# Shaping a minibinder against Mesorhizobium Mlr7069

The target is the Mlr7069 protein from Mesorhizobium, or possibly one domain of it. Its binding site consists mostly of β-strands, with some neighboring loops, and mixes hydrophobic side chains with polar and charged ones.

Target sequence: MHWLLKGGAVEPSVAVLKYRPGASVPRHRHVGLETIVVLEGTQSDENGDYPAGSVILNPVGTEHSVWTKDGCVVLIQWDLPVIILGETK

Starting binder, 91 residues: QPPIEILRIPPGDEFYKEIPALLRELAKLMKEQGGKSKSFKKNPDGTLYVNFQKSPEPREPRDIVIQAVRAILRYAKKHGVDMSFLFKFLQ

Computed backbone of the complex, before any changes:
Amino acid sequence: MHWLLKGGAVEPSVAVLKYRPGASVPRHRHVGLETIVVLEGTQSDENGDYPAGSVILNPVGTEHSVWTKDGCVVLIQWDLPVIILGETK
Amino acid sequence: QPPIEILRIPPGDEFYKEIPALLRELAKLMKEQGGKSKSFKKNPDGTLYVNFQKSPEPREPRDIVIQAVRAILRYAKKHGVDMSFLFKFLQ
């Protein structure tokens, strides 16, 4: 069972994501509120490293790239899907 | 093996309201406390951050997250999805 949220305009999406070591997400913009709970390992972005027990709130208008050196498990809620900015960021 | 594996909570499941409600409470707490103590940080870009395992004082975020993890485990069991690796988080 796995799925990225399709563009549901008003309902939040919730998922548990398991990142393999070395996984990344290209730079993206938050067009809805994003809530991240790091349950295992460490998720990193341009603001730093977020080990297990971290809660991160990404308000509308913020952007980041995401990566993990050793892998992580995260619980994420999106109010709206992110916009991937691609490699042209 | 995909680099990111996603376990989505389907719409319409009875737990669908429980987990989003808990995460909205968590977000409300973060917005209320962000930047107002050394435990609840506000980054220069406006993102908010707390780590409830490294600070003895942010019990409310920990309690909310524990409730969310328990709900995820109930949901996973109902649907035959193995999420037992989360049990160590509850310890």

All structures and binding effects described here are computed, and however reasonable they look, none has been measured.

The starting binder pairs backbone to backbone with the target in two places. Its first strand runs along target V14 to R20, and its third strand and the following loop run along target G53 to L57. Three helices add mostly hydrophobic contacts. Each variant is made from, and compared with, the best design so far. Residues belong to the binder unless marked as the target's.

## The first strand and first helix

I6Q+P20R+F52V is predicted to bind more tightly than the starting design. In the first strand, I6 packs against target H2, W3 and L17, whereas Q6 lies against target A15 and L17. In the first helix, R20 trades proline's contact with target V14 for target P12 and Q77 and a salt bridge to target D79, while Y16 and I19 now cover that valine. V52 keeps its backbone hydrogen bond to target G53 but no longer touches target V55. The new charge pair is a plausible source of the gain, though no substitution is tested alone. All three are carried forward.

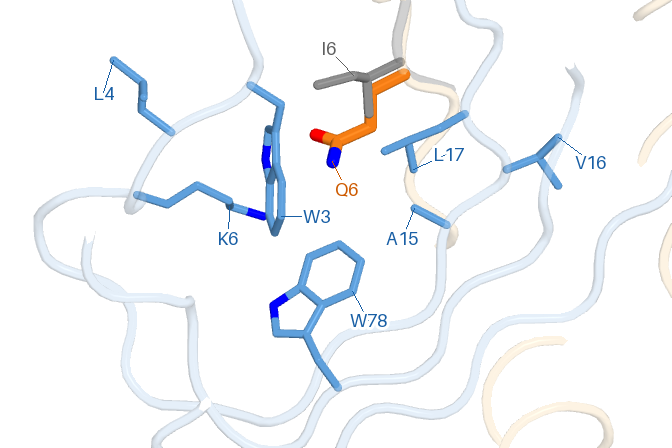
I6Q near target W3, A15 and L17, with the old side chain in gray, the new one in orange and target residues in blue. Only one of the repeated predictions is pictured each time, with dashes for its possible hydrogen bonds; the text follows the consensus of the predictions, so the two can differ.

With L7V+I9L+Y16A, predicted binding is weaker. L7 and I9 normally form backbone hydrogen bonds to target V16 and V14, and Y16 lies over target S13 and V14. The binder shifts, and none of the replacements holds a steady contact. Even conservative swaps, combined with the loss of a ring, appear able to unsettle this strand pairing.

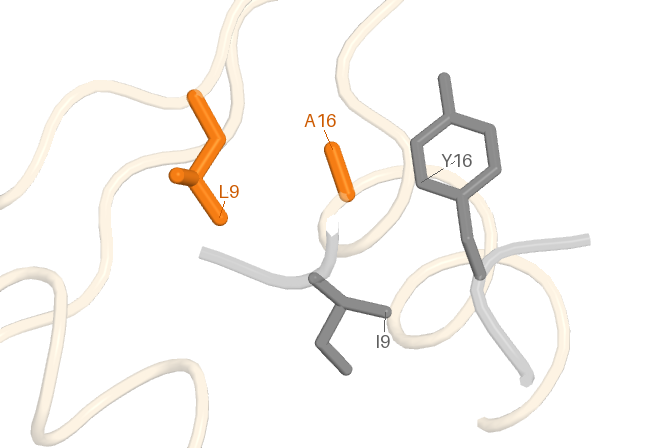
Y16A and I9L, with the old binder laid onto the new pose and no target residue near enough to draw.

I19K+L23F+R24E is predicted to bind far more weakly. No reliable bound arrangement emerges, so any explanation rests on the old contacts. I19 and L23 share a largely hydrophobic patch at target V14, L75 and Q77, where lysine would bury a charge and phenylalanine might crowd. E24 would also put an acid near target D79.

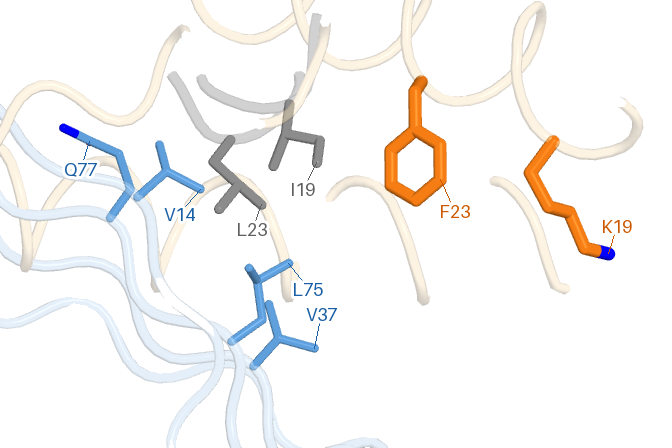
L23F and I19K laid onto the earlier design's pose, beside target V14, V37, L75 and Q77.

## Along the paired strands

P3A+R8E+N43F leaves predicted binding about the same. A3 keeps the backbone bond to target R20 and adds contact with target A23, and F43, in the second strand, rests on target N47 as the asparagine does. E8 gives up arginine's salt bridge to target E11 and hydrogen bond to target S13. That loss either matters little here or is offset.

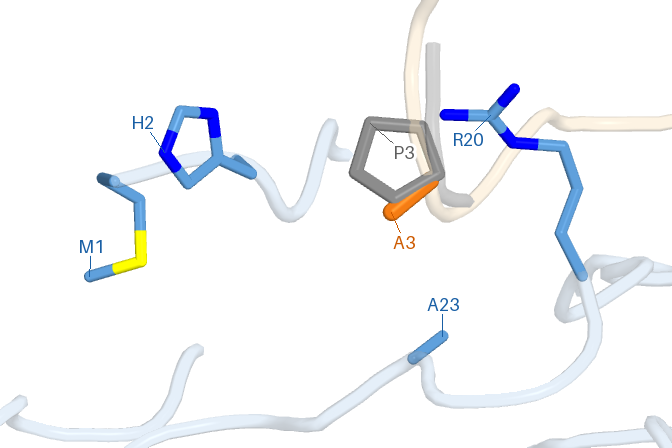
P3A with target M1, H2, R20 and A23.

For R8E+Y49Q+N51K, the prediction is much weaker binding. Y49 and N51 ordinarily hold the third strand against target Y50 and A52 to S54, through ring packing and hydrogen bonds. The binder now sits differently, with Q49 and K51 making no steady contact and E8 only grazing target K6. Since the previous variant tolerates R8E, the third-strand changes are the likelier cause.

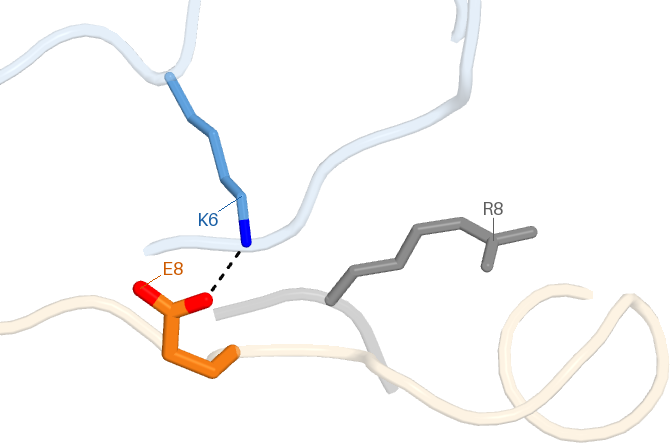
R8E near target K6, with the old binder laid onto the new pose.

R8Q+L48A+V65E is also predicted to bind far more weakly, and its placement on the target is uncertain. Q8 cannot form the salt bridge to target E11, A48 removes most of the side chain that packs on target L57, and E65 puts a charge where the second helix meets hydrophobic target V37. Any of these could contribute.

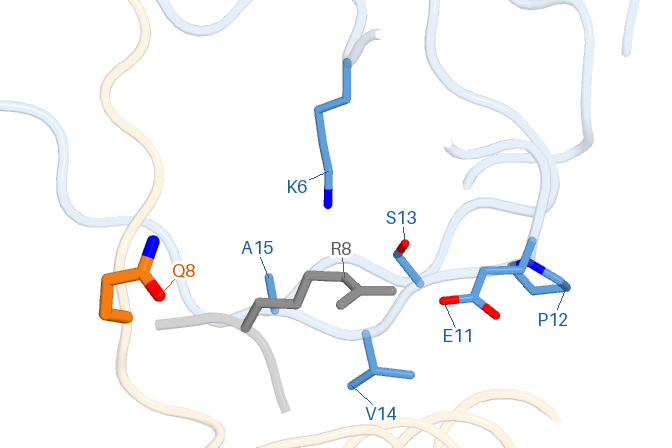
R8Q laid onto the earlier design's pose, near target E11, S13 and A15.

Predicted binding is much weaker with L7V+Y16L+T47L. V7 keeps its backbone bond to target V16, and L16 still covers target S13 and V14 but loses tyrosine's hydrogen bond to the backbone of target P12. The larger change is at position 47: threonine hydrogen-bonds to target N47 and touches target N58 and T62, while leucine ends up at target G53 and S54 as the binder shifts. A small polar residue may help keep this strand in register.

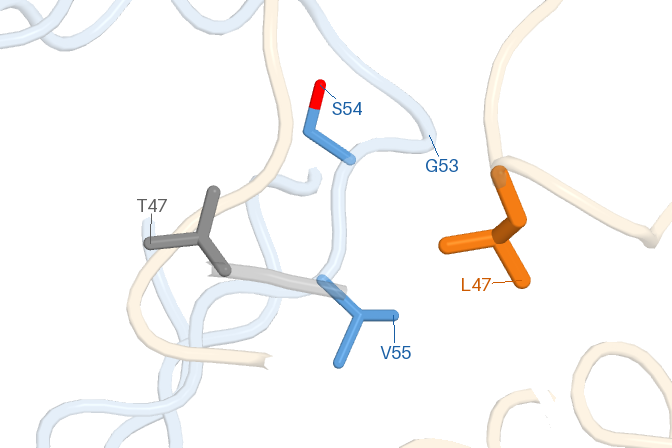
T47L with target G53, S54 and V55, the old binder laid onto the new pose.

## The N-terminus and the polar contacts

P3Y on its own is predicted to bind more tightly. Proline offers a backbone bond to target R20. Tyrosine instead packs against target K6, G7, L17 and Y19 and hydrogen-bonds to the backbone of target K6 and G8. Its neighbors rearrange, with P2 settling on target Y19 and I4 pairing with target K18. The large ring probably helps by bridging the target's strand and nearby loop. P3Y joins the best design so far.

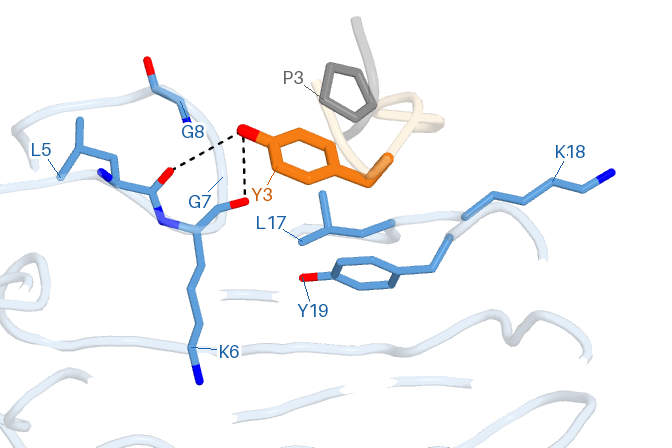
P3Y among target K6, G7, G8, L17 and Y19, with the old binder laid onto the new pose.

R8E+N43F+Y49A weakens predicted binding. E8 loses all of arginine's steady contacts, and A49 scarcely reaches target Y50, where tyrosine packs while hydrogen-bonding to target S54. F43 adds contact with target Y50, apparently too little to compensate.

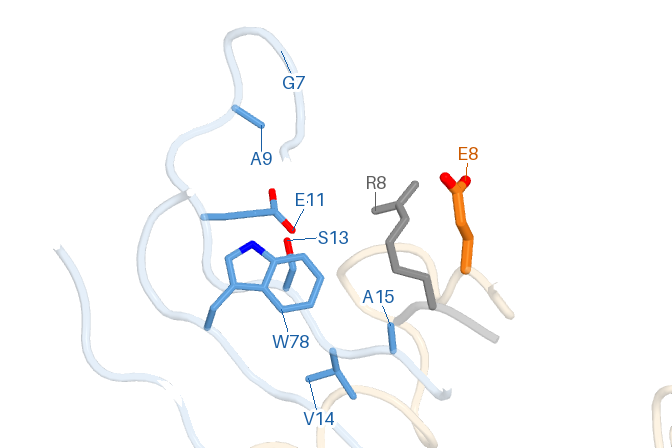
R8E near target A9, E11, S13 and A15.

Y3G+D45S+N51D is likewise predicted to bind more weakly. Glycine returns to the backbone bond with target R20 and has nothing to replace the ring. S45 loses the loop's hydrogen bond to target N47, and D51 loses the one to target S54. With three sites affected, the cost cannot be divided among them.

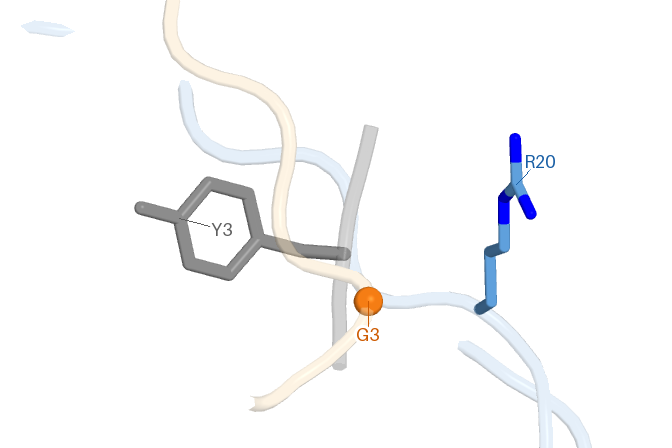
Y3G beside target R20, with the old binder laid onto the new pose.

Weaker binding is predicted for P2E+N43T+L48V. E2 leaves target Y19 and gains a salt bridge to target R20, along with backbone contacts. T43 still touches target N47, but D45 and T47 lose their hydrogen bonds to it. V48 pairs with target L57 without packing against it. These losses seem to outweigh the new charge pair.

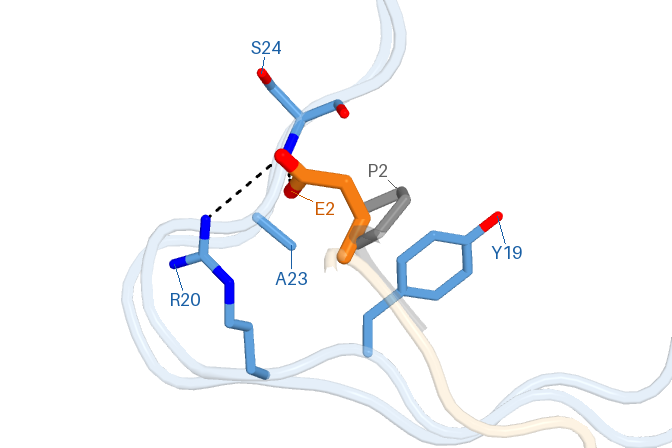
P2E with target Y19, R20, A23 and S24.

R8E alone is predicted to bind more weakly. Glutamate keeps a hydrogen bond to target S13 but loses the packing on target A9 and A15 and the salt bridge to target E11, whose charge it now shares. Arginine's length and charge therefore appear useful here. The neutral result for P3A+R8E+N43F, made before Y3 was present, suggests that the cost depends on the surrounding residues.

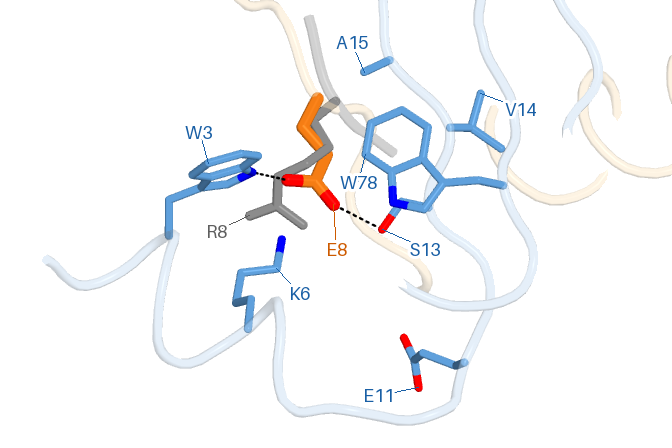
R8E with target K6, E11, S13 and A15.

Q1K+Y3F+L86I makes no appreciable difference to predicted binding. K1 drops the backbone bond to target R20, and I86, in the third helix, packs on target L39 as leucine does. F3 stays on target L17 and Y19 but loses the contacts with the target's K6 to G8 loop. This hints that the ring matters more than its hydroxyl. The best design so far is unchanged.

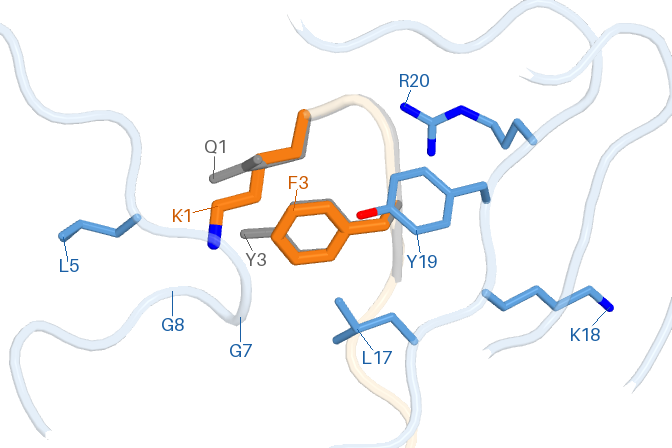
Y3F and Q1K near target G7, L17, Y19 and R20.

## The helices and their neighbors

R20H+L26D+Q53Y is predicted to bind far more weakly. H20 still touches target Q77 but loses the salt bridge to target D79. In the same helix, D26 barely reaches target V55, which leucine covers, and the loop residue at 53 moves from target G53 to A52. Placing an acid against a hydrophobic surface is probably costly, on top of the lost charge pair.

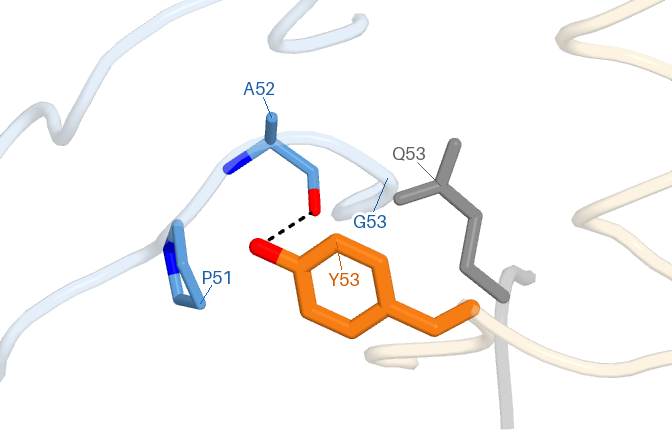
Q53Y beside target P51, A52 and G53.

With R24H+D45A+V65P, predicted binding weakens. In the best design so far, R24 packs on target L33 and forms a salt bridge to target D79, whereas histidine manages only a hydrogen bond to that aspartate. A45 cannot hydrogen-bond to target N47. Position 65 hardly touches the target either way, although proline could disturb its helix.

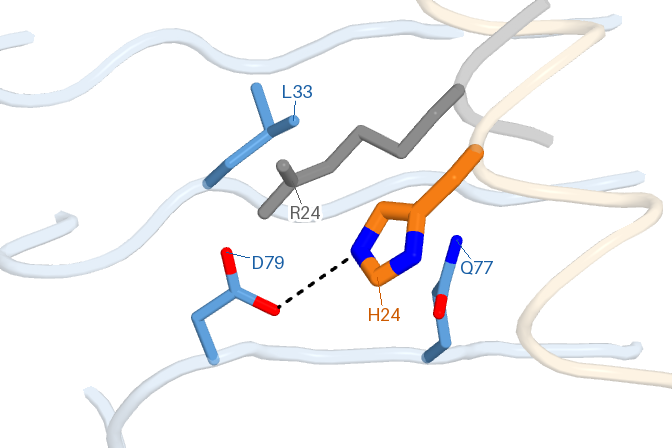
R24H with target L33, Q77 and D79.

L7M+R20H+M30S is predicted to bind more weakly too. M7 keeps its backbone bond and adds packing on target V16. However, H20 again lacks the salt bridge to target D79, and serine is too short to replace methionine across target V55 and L57. The first helix's losses plausibly dominate.

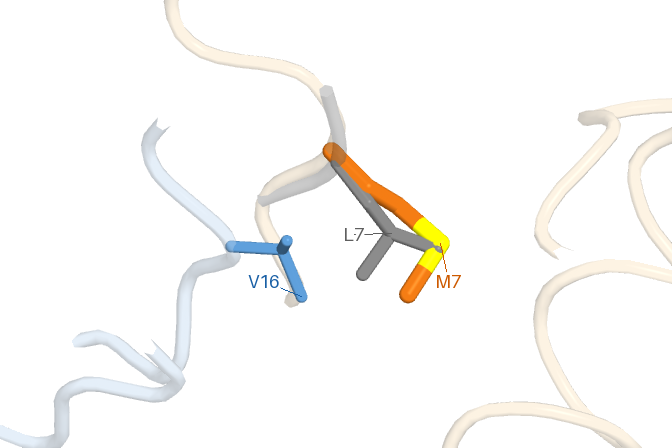
L7M beside target V16.

The prediction for L23V+L48I+V65R is much weaker binding, which the contacts do not readily explain. V23 still meets target T35 and Q77, and I48 still pairs with and packs on target L57. R65 now presses on target V37, possibly burying a charge, and R8 loses its salt bridge to target E11.

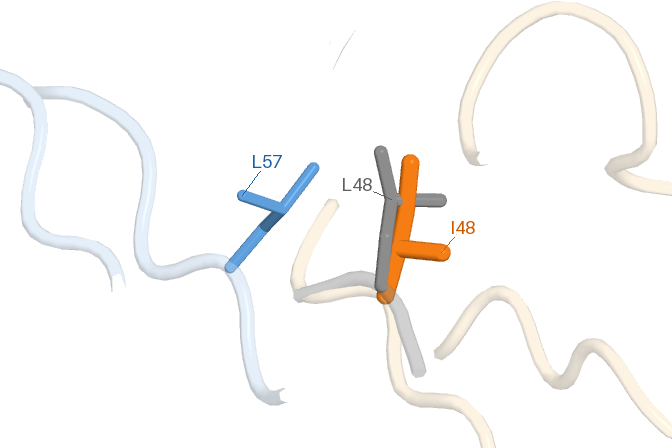
L48I beside target L57.

F85Y leaves predicted binding essentially unchanged. Either ring packs from the third helix onto target V73, and the added hydroxyl finds no hydrogen-bonding partner on the target. The substitution is not kept.

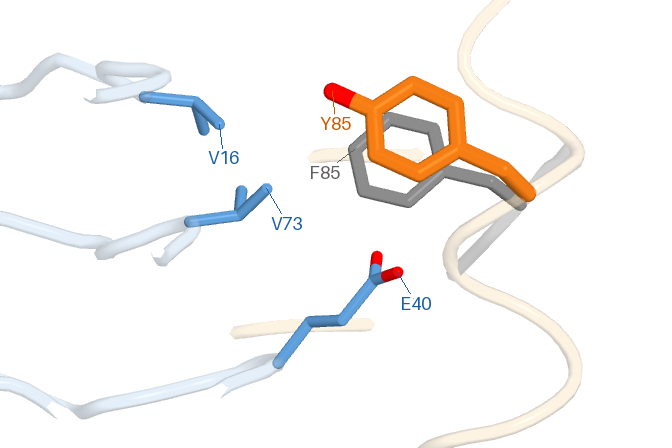
F85Y with target V16, E40 and V73.

## The whole interface

The best design overall carries P3Y+I6Q+P20R+F52V. It is predicted to bind more tightly than the starting design, and its interface is modelled with confidence.

Final sequence: QPYIEQLRIPPGDEFYKEIRALLRELAKLMKEQGGKSKSFKKNPDGTLYVNVQKSPEPREPRDIVIQAVRAILRYAKKHGVDMSFLFKFLQ

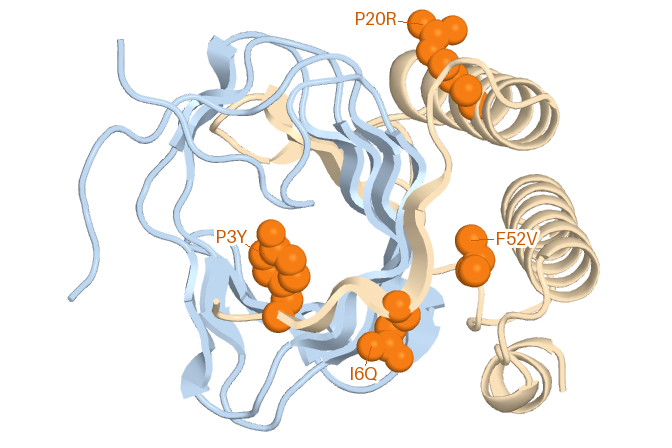
The final complex, with the target in pale blue, the binder in pale orange and side chains that differ from the start as orange spheres.

The predictions favor a binder that keeps both strand pairings, along target V14 to K18 and target G53 to L57. Single substitutions give the clearest evidence: tyrosine over proline at position 3, against target L17 and Y19, and arginine over glutamate at position 8, facing target E11. Phenylalanine also appears acceptable at 3, and either ring serves at 85.

The combined substitutions suggest the rest, less certainly. They favor arginines at 20 and 24 facing target D79, and hydrophobic side chains at 19, 23, 26, 30 and 48 over the surface around target V14, V55, L57 and L75. They also favor tyrosines at 16 and 49, and small hydrogen-bonding residues at 45, 47 and 51 near target N47 and S54. The changes to avoid are charges against hydrophobic patches, including at position 65, acids facing target E11 or D79, and trimming the side chains that pack beside the paired strands.